Client: The target is the flagellar protein FliJ. Its helical surface mixes aromatic and aliphatic side chains with polar and charged ones, so how does a minibinder cover the greasy parts without leaving polar groups buried and unpaired?

Target sequence: MKPRSERLKVVLDLEQRKEDEALDVMNKARQQLQHHQQQLDSLRQYQADYRNQMRQGQQGVVSVSRLQGWQAFIAQLDQAILAEEKQAQRAAVSFEKAREAWRAAYERKQGMVRHIEACRAQEQRDQDKREQKALDEAANRIHARRRLN

Starting binder: SMDPFEILMKIFDLLNEAKAIKEDEDKDEEDEEEAEELLEEIEELVEELEKDEEVKKEYKGHFTLIKYMLEQIDKLSQ

Modelled complex:
Amino acid sequence: MKPRSERLKVVLDLEQRKEDEALDVMNKARQQLQHHQQQLDSLRQYQADYRNQMRQGQQGVVSVSRLQGWQAFIAQLDQAILAEEKQAQRAAVSFEKAREAWRAAYERKQGMVRHIEACRAQEQRDQDKREQKALDEAANRIHARRRLN
Amino acid sequence: SMDPFEILMKIFDLLNEAKAIKEDEDKDEEDEEEAEELLEEIEELVEELEKDEEVKKEYKGHFTLIKYMLEQIDKLSQ
Repeated sequence: MKPRSERLKVVLDLEQRKEDEALDVMNKARQQLQHHQQQLDSLRQYQADYRNQMRQGQQGVVSVSRLQGWQAFIAQLDQAILAEEKQAQRAAVSFEKAREAWRAAYERKQGMVRHIEACRAQEQRDQDKREQKALDEAANRIHARRRLN
Repeated sequence: SMDPFEILMKIFDLLNEAKAIKEDEDKDEEDEEEAEELLEEIEELVEELEKDEEVKKEYKGHFTLIKYMLEQIDKLSQ
């Protein structure tokens, strides 16, 4: 029969696979969050650049058509920013959930590692006791035999 | 010669039309073909505008939003 610490390796392998799966989910969620944050930052930068240009550059006569075109662009940009803010919030919540799931899986796996180590240490102590007892019994039989003779 | 700003306005009209088609839950294969034709026209117009470095510089924000909208439309195709 294999020692308990060796039999528990099957459980450790299961916990390791669970941690690996949770890590993969977390990494994919992180990538989605980074994507939405990068898109949002880009859109906000151009919104800021546009606002700066309007303060500095509007001095001539502007056709009604050109003003309407700029207003349409601004409206489209505002809508994109609002949509991307919502997506970034959703991605942030998903990442936080995935990170907590990974941490829980990691701690369970680490707990199993420590448990197996404790089992090995106890198994070694038990083996040492059995070996010492056998040596003592052999010595006693030698002494007992000498007394009879 | 065409005014780059008016071309950009047309590109946004085409983007919104293509987006509306892609968002339609009842769209059919003919609708998908129409959306793809719109996307091809958009790409042609963008490529023509990008040949002029001064246009790219002046309308940098417009090109950024166009690329963003194209990405969103592509996600709707998946």

Consultant: The structures and all effects on binding here are computed, not measured. In the starting model, binder helix 1 lies against target R66, G69, W70, F73 and Q76, while helix 4 reaches from target Q39, L43 and Y46 across to F73, L77, A80 and E84. Each step is compared with the parent, the best design so far.

Client: What about F12Y/M69V/E71A? Binder F12 rests on target F73, M69 on Q76, and E71 hydrogen-bonds to H35 and Q39.

Consultant: It comes out far behind in the prediction. No reliable bound arrangement emerges, so the contacts cannot show which replacement is responsible.

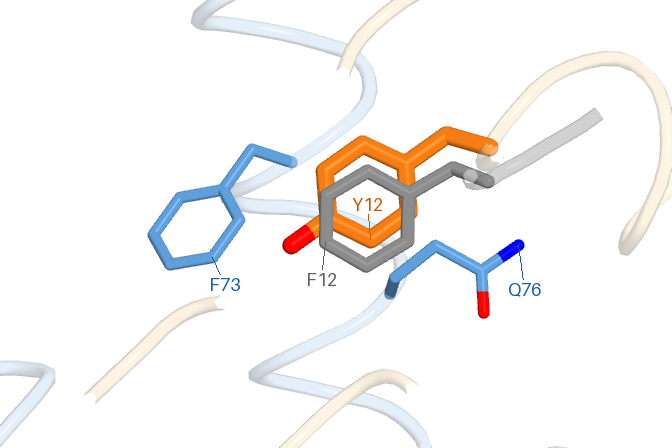
F12Y beside target F73 and Q76, with the old side chain gray, the new one orange and target residues blue. The close-ups each come from a single predicted structure, whose polar contacts are dashed; some don't hold up in repeat predictions, and the text doesn't count them.

Client: And T64F, where the binder's helix 4 threonine touches target Y46?

Consultant: The modelled interface improves, and T64F is carried forward. Phenylalanine keeps Y46 and adds target S42 and L43. Elsewhere, binder Y59 gains target W70, while binder Y68 loses Q39. The ring probably covers surface that threonine is too short to reach.

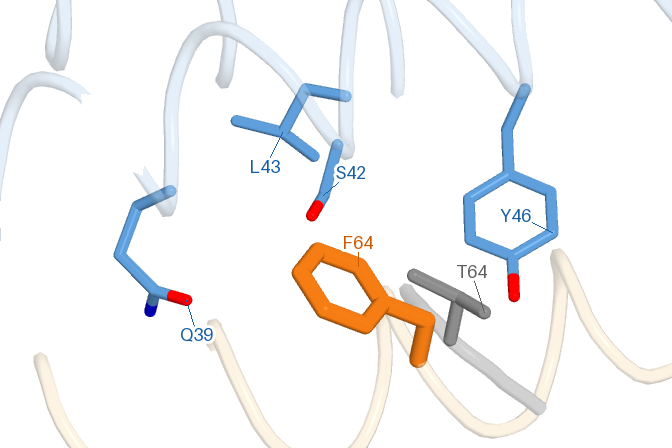
T64F with target Q39, S42, L43 and Y46.

Client: Binder G61, on the same helix, only grazes target Y46 and F73. What does G61L do?

Consultant: It is predicted to bind far more weakly. Leucine meets target Y46 and Y50, but binder Y59 and H62 lose target W70, and binder K60 loses Y46. The added bulk seems to push its neighbours off the target.

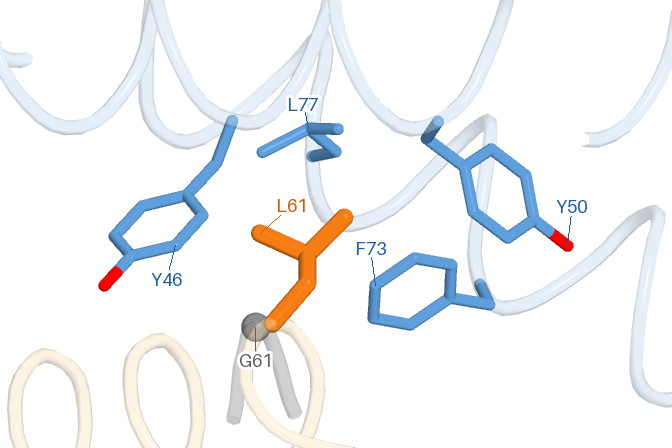
G61L with target Y46, Y50, F73 and L77.

Client: How about Y68F? The binder's tyrosine lies against target L43, A80 and E84, hydrogen-bonding to E84 and the A80 backbone.

Consultant: The prediction is essentially unchanged, so the parent stays. Phenylalanine gives up both hydrogen bonds, keeps the packing and adds target Q39. That suggests the ring matters more than its hydroxyl.

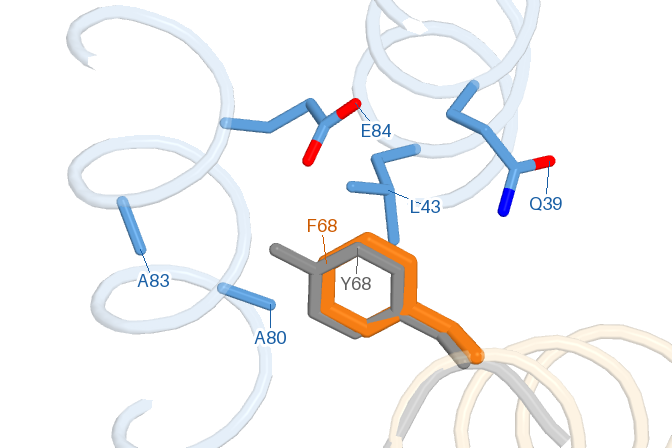
Y68F with target Q39, L43, A80, A83 and E84.

Client: What happens with E6I/F64Y/L65V? Binder E6, on helix 1, has no steady partner, F64 covers target S42, L43 and Y46, and L65 touches F73, Q76 and L77.

Consultant: The modelled interface deteriorates sharply. I6 also lacks a partner and Y64 keeps the ring's contacts, but V65 loses Q76. Binder Y59 and H62 leave target W70, with H62 meeting Y50. Valine, shorter and less suited to a helix than leucine, is a plausible cause, though this step does not isolate it.

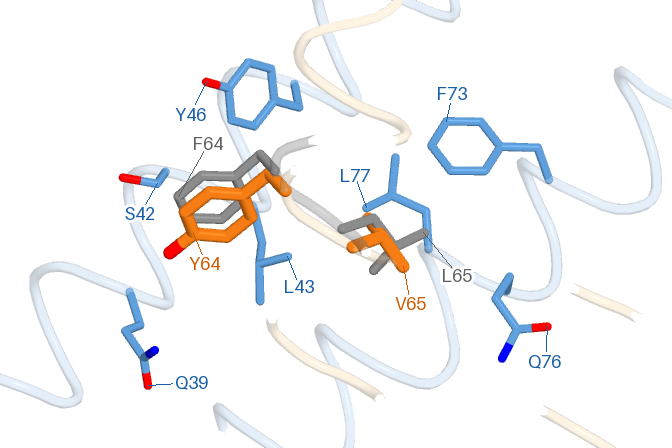
F64Y/L65V with target S42, L43, Y46, F73, Q76 and L77.

Client: And F5E/F12T/G61L? In the parent, binder F5 sits on target R66, G69 and W70, F12 on F73 and Q76, and G61 brushes Y46 and F73.

Consultant: This falls far behind in the prediction, and the binder cannot be placed with confidence. G61L is already costly alone, and removing two aromatic rings from helix 1 may add to the damage.

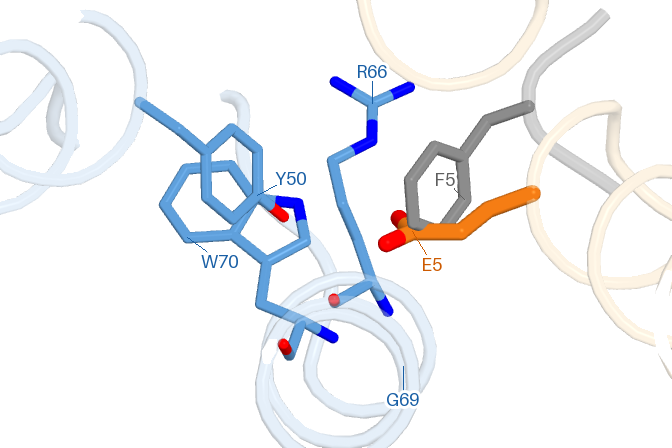
F5E with target Y50, R66, G69 and W70.

Client: What of F5Y/E6Q/F64M? Again, binder F5 touches target R66, G69 and W70, E6 is free, and F64 spans S42, L43 and Y46.

Consultant: The combination is predicted to destabilize the complex greatly. Y5 stays against R66 and W70 and forms backbone hydrogen bonds with G69 and W70, but M64 retains only S42. Binder Y59 also loses target W70, and M69 loses Q76. Thinner packing may outweigh the new bonds.

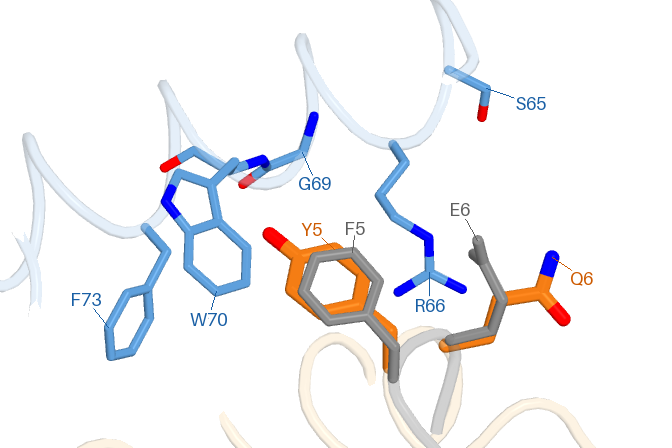
F5Y/E6Q with target S65, R66, G69, W70 and F73.

Client: Binder M9, on helix 1, lies over target G69. How does M9L fare?

Consultant: It comes out level in the prediction and is not kept. Leucine covers the same glycine, so either nonpolar side chain appears adequate.

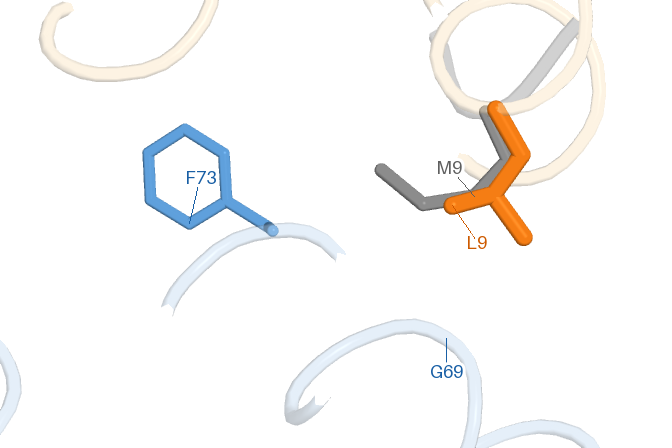
M9L with target G69 and F73.

Client: And E71V, where the binder's helix 4 glutamate hydrogen-bonds to target Q39?

Consultant: Predicted binding is about the same, and the parent stands. Valine makes no lasting contact, which suggests that the hydrogen bond contributes little, perhaps because water competes for it.

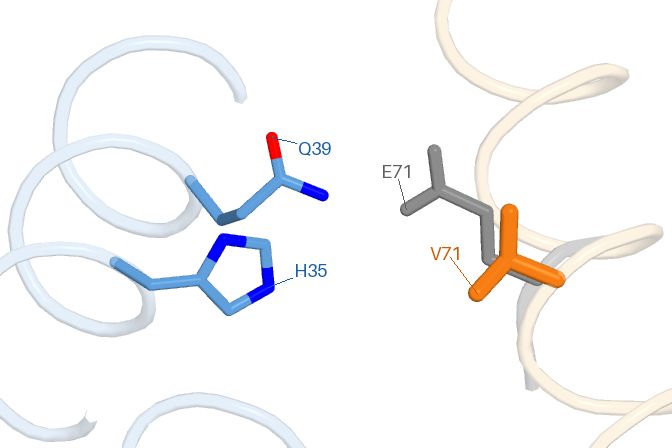
E71V with target H35 and Q39.

Client: What does F64W do, given the binder ring's place on target S42, L43 and Y46?

Consultant: It is predicted to bind more weakly. Tryptophan keeps those partners and adds target Q39, but binder F12 loses target Q76, Y59 loses W70, and K60 loses Y46. Fitting the larger ring probably shifts the rest of the binder.

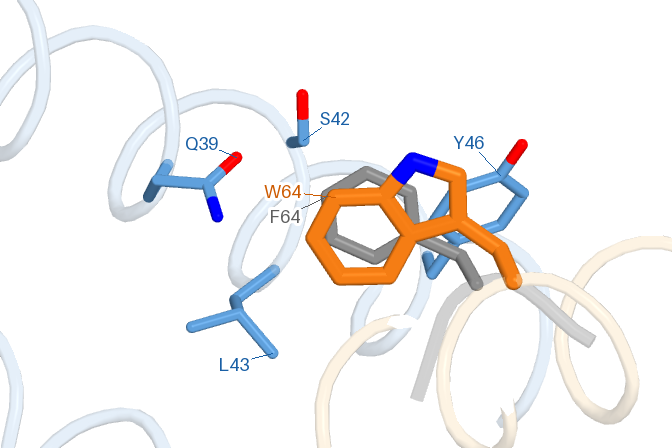
F64W with target Q39, S42, L43 and Y46.

Client: How about G61N, at the binder glycine that skims target Y46 and F73?

Consultant: The modelled interface deteriorates badly. Asparagine reaches target Y46 and Y50, while binder Y59, K60 and H62 lose the same contacts as with leucine. Since polar and nonpolar replacements behave alike, lack of room is the likely problem.

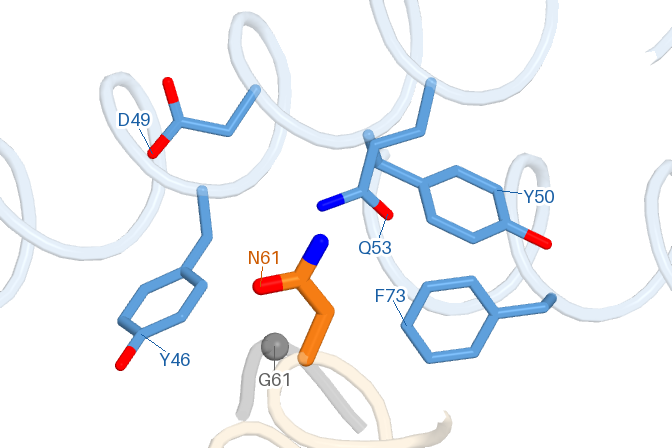
G61N with target Y46, D49, Y50, Q53 and F73.

Client: And Y68L? That binder tyrosine touches target L43 and both contacts and hydrogen-bonds to A80 and E84.

Consultant: It comes out behind in the prediction. Leucine holds only L43, and binder Y59 loses target W70. Phenylalanine manages without the hydrogen bonds, so the cost more likely lies in lost packing against A80 and E84.

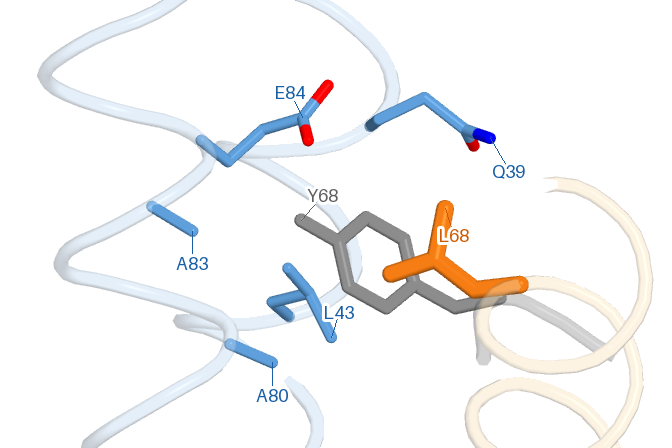
Y68L with target Q39, L43, A80, A83 and E84.

Client: What about K60Q/F64N/K75I, all on helix 4? Binder K60 leans on target Y46, F64 on S42, L43 and Y46, and K75 scarcely reaches H35 and H36.

Consultant: Much weaker binding is predicted. None of the new side chains keeps a steady hold on the target. Uncovering the patch around Y46 is a likely reason, although the replacements cannot be weighed separately.

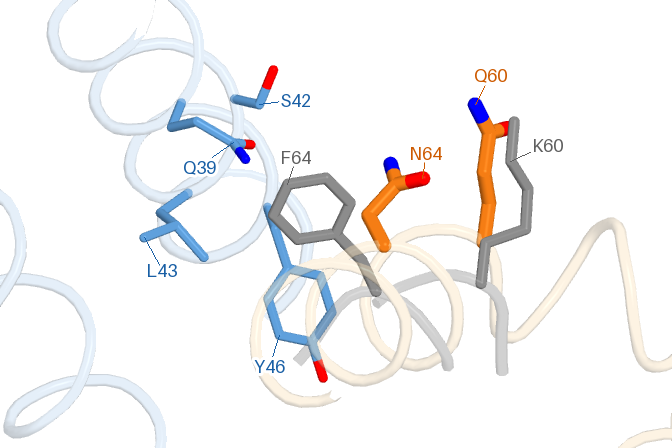
K60Q/F64N with target Q39, S42, L43 and Y46.

Client: What does F64Y do by itself, at the binder position facing target S42, L43 and Y46?

Consultant: The modelled interface is about as good as the parent's, and F64 stays. Tyrosine keeps the same partners, and binder Y68 regains target Q39. The hydroxyl seems tolerated, which points to the other replacements, or the combination, in E6I/F64Y/L65V.

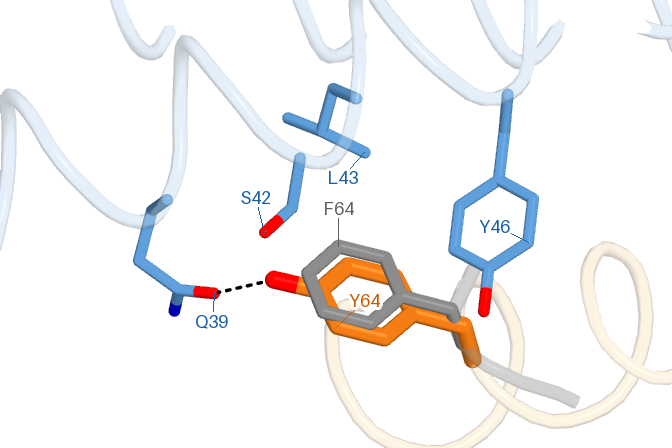
F64Y with target Q39, S42, L43 and Y46.

Client: And F5M/Y59N/F64I? Binder F5 covers target R66, G69 and W70, loop residue Y59 hydrogen-bonds to R66 and touches W70, and F64 meets S42, L43 and Y46.

Consultant: The prediction puts it far behind. M5 only brushes the old partners, N59 and I64 have no stable contacts, and binder K60 and H62 lose target Y46 and W70 respectively. Giving up three rings together probably loosens both patches.

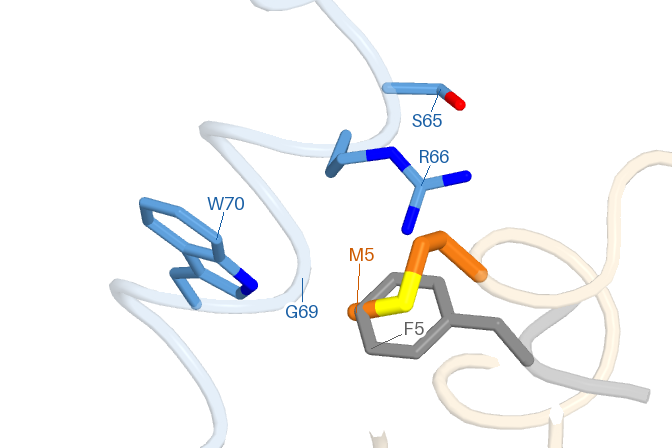
F5M with target S65, R66, G69 and W70.

Client: How does L65I/E71Q/Q72S fare? Binder L65 nestles against target F73, Q76 and L77, E71 hydrogen-bonds to Q39, and Q72 grazes E84.

Consultant: It is predicted to destabilize the complex severely. I65 keeps F73 and L77 but loses Q76, Q71 hardly reaches Q39, and S72 has no steady partner. Isoleucine, like valine, branches close to the backbone, so shape may matter at position 65, but neither replacement appears alone.

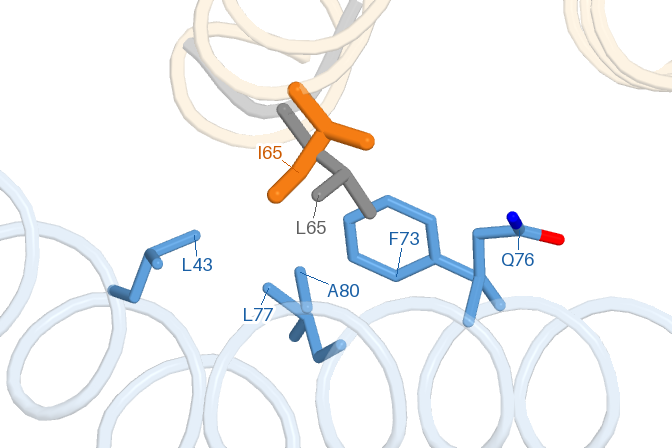
L65I with target L43, F73, Q76, L77 and A80.

Client: What of H62W/F64H/Y68W? Binder H62 touches target W70 and F73, F64 touches S42, L43 and Y46, and Y68 engages L43, A80 and E84.

Consultant: Predicted binding hardly moves, so the parent remains. W62 keeps the same partners. H64 lies on L43 and Y46 and hydrogen-bonds to target Q39, while W68 covers A80, A83 and E84 and hydrogen-bonds to E84. Each ring may be an acceptable substitute, or gains and losses may cancel.

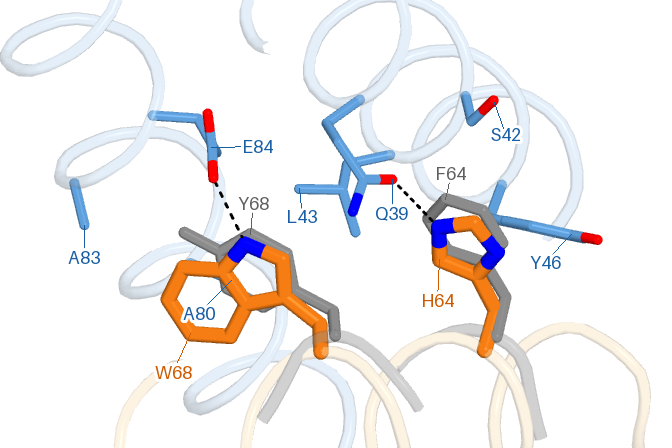
F64H/Y68W with target Q39, S42, L43, Y46, A80, A83 and E84.

Client: And M9T/F12L/Y68W? Binder M9 rests on target G69, F12 on F73 and Q76, and Y68 on L43, A80 and E84.

Consultant: This is predicted to bind more tightly, and all three replacements are kept. T9 only skims G69, and L12 retains just F73. W68 trades L43 for target A83, staying against A80 and E84 and hydrogen-bonding to E84. The broad indole may suit the flat surface over the two alanines, but no step isolates it, so the credit belongs to the set.

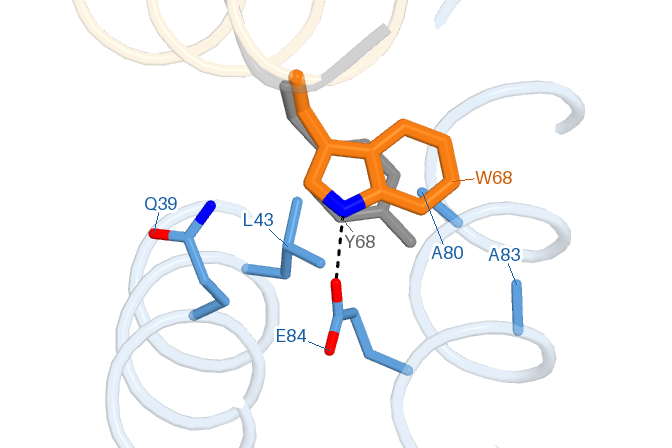
Y68W with target Q39, L43, A80, A83 and E84.

Client: Which design is best overall?

Consultant: The one carrying M9T/F12L/T64F/Y68W. It comes out far ahead of the start in the prediction, with a confidently modelled interface.

Final binder: SMDPFEILTKILDLLNEAKAIKEDEDKDEEDEEEAEELLEEIEELVEELEKDEEVKKEYKGHFFLIKWMLEQIDKLSQ

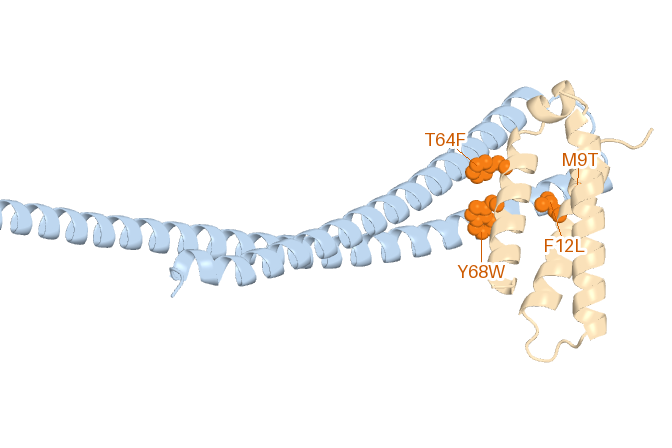
The whole final complex, with the target pale blue, the binder pale orange and side chains that differ from the start as orange spheres.

Client: So what does this target want from a binder?

Consultant: The predictions favor closely fitted nonpolar packing along binder helix 4. Position 64 does well with phenylalanine or tyrosine against target S42, L43 and Y46. Position 68 prefers an aromatic ring that reaches target A80 and E84, with tryptophan in the best design. Position 61 favors glycine, apparently letting binder K60 settle on target Y46 and H62 on W70 and F73. Leucine looks safest at 65, against target F73, Q76 and L77, though that evidence comes from combined replacements.

Elsewhere, the best design keeps binder F5 on target R66, G69 and W70, and a nonpolar side chain at 12 on F73. Binder D3 forms a salt bridge with target R66, Y59 hydrogen-bonds to the same arginine, and N16 bonds to Q76, although none of these is varied alone. Binder positions 9 and 71 appear more forgiving.

The predictions argue against adding bulk at 61, using threonine or tryptophan at 64, or putting leucine at 68. Less certainly, they disfavor valine or isoleucine at 65 and removing several interface rings at once. An added contact seems worthwhile only if the rest of the binder stays seated.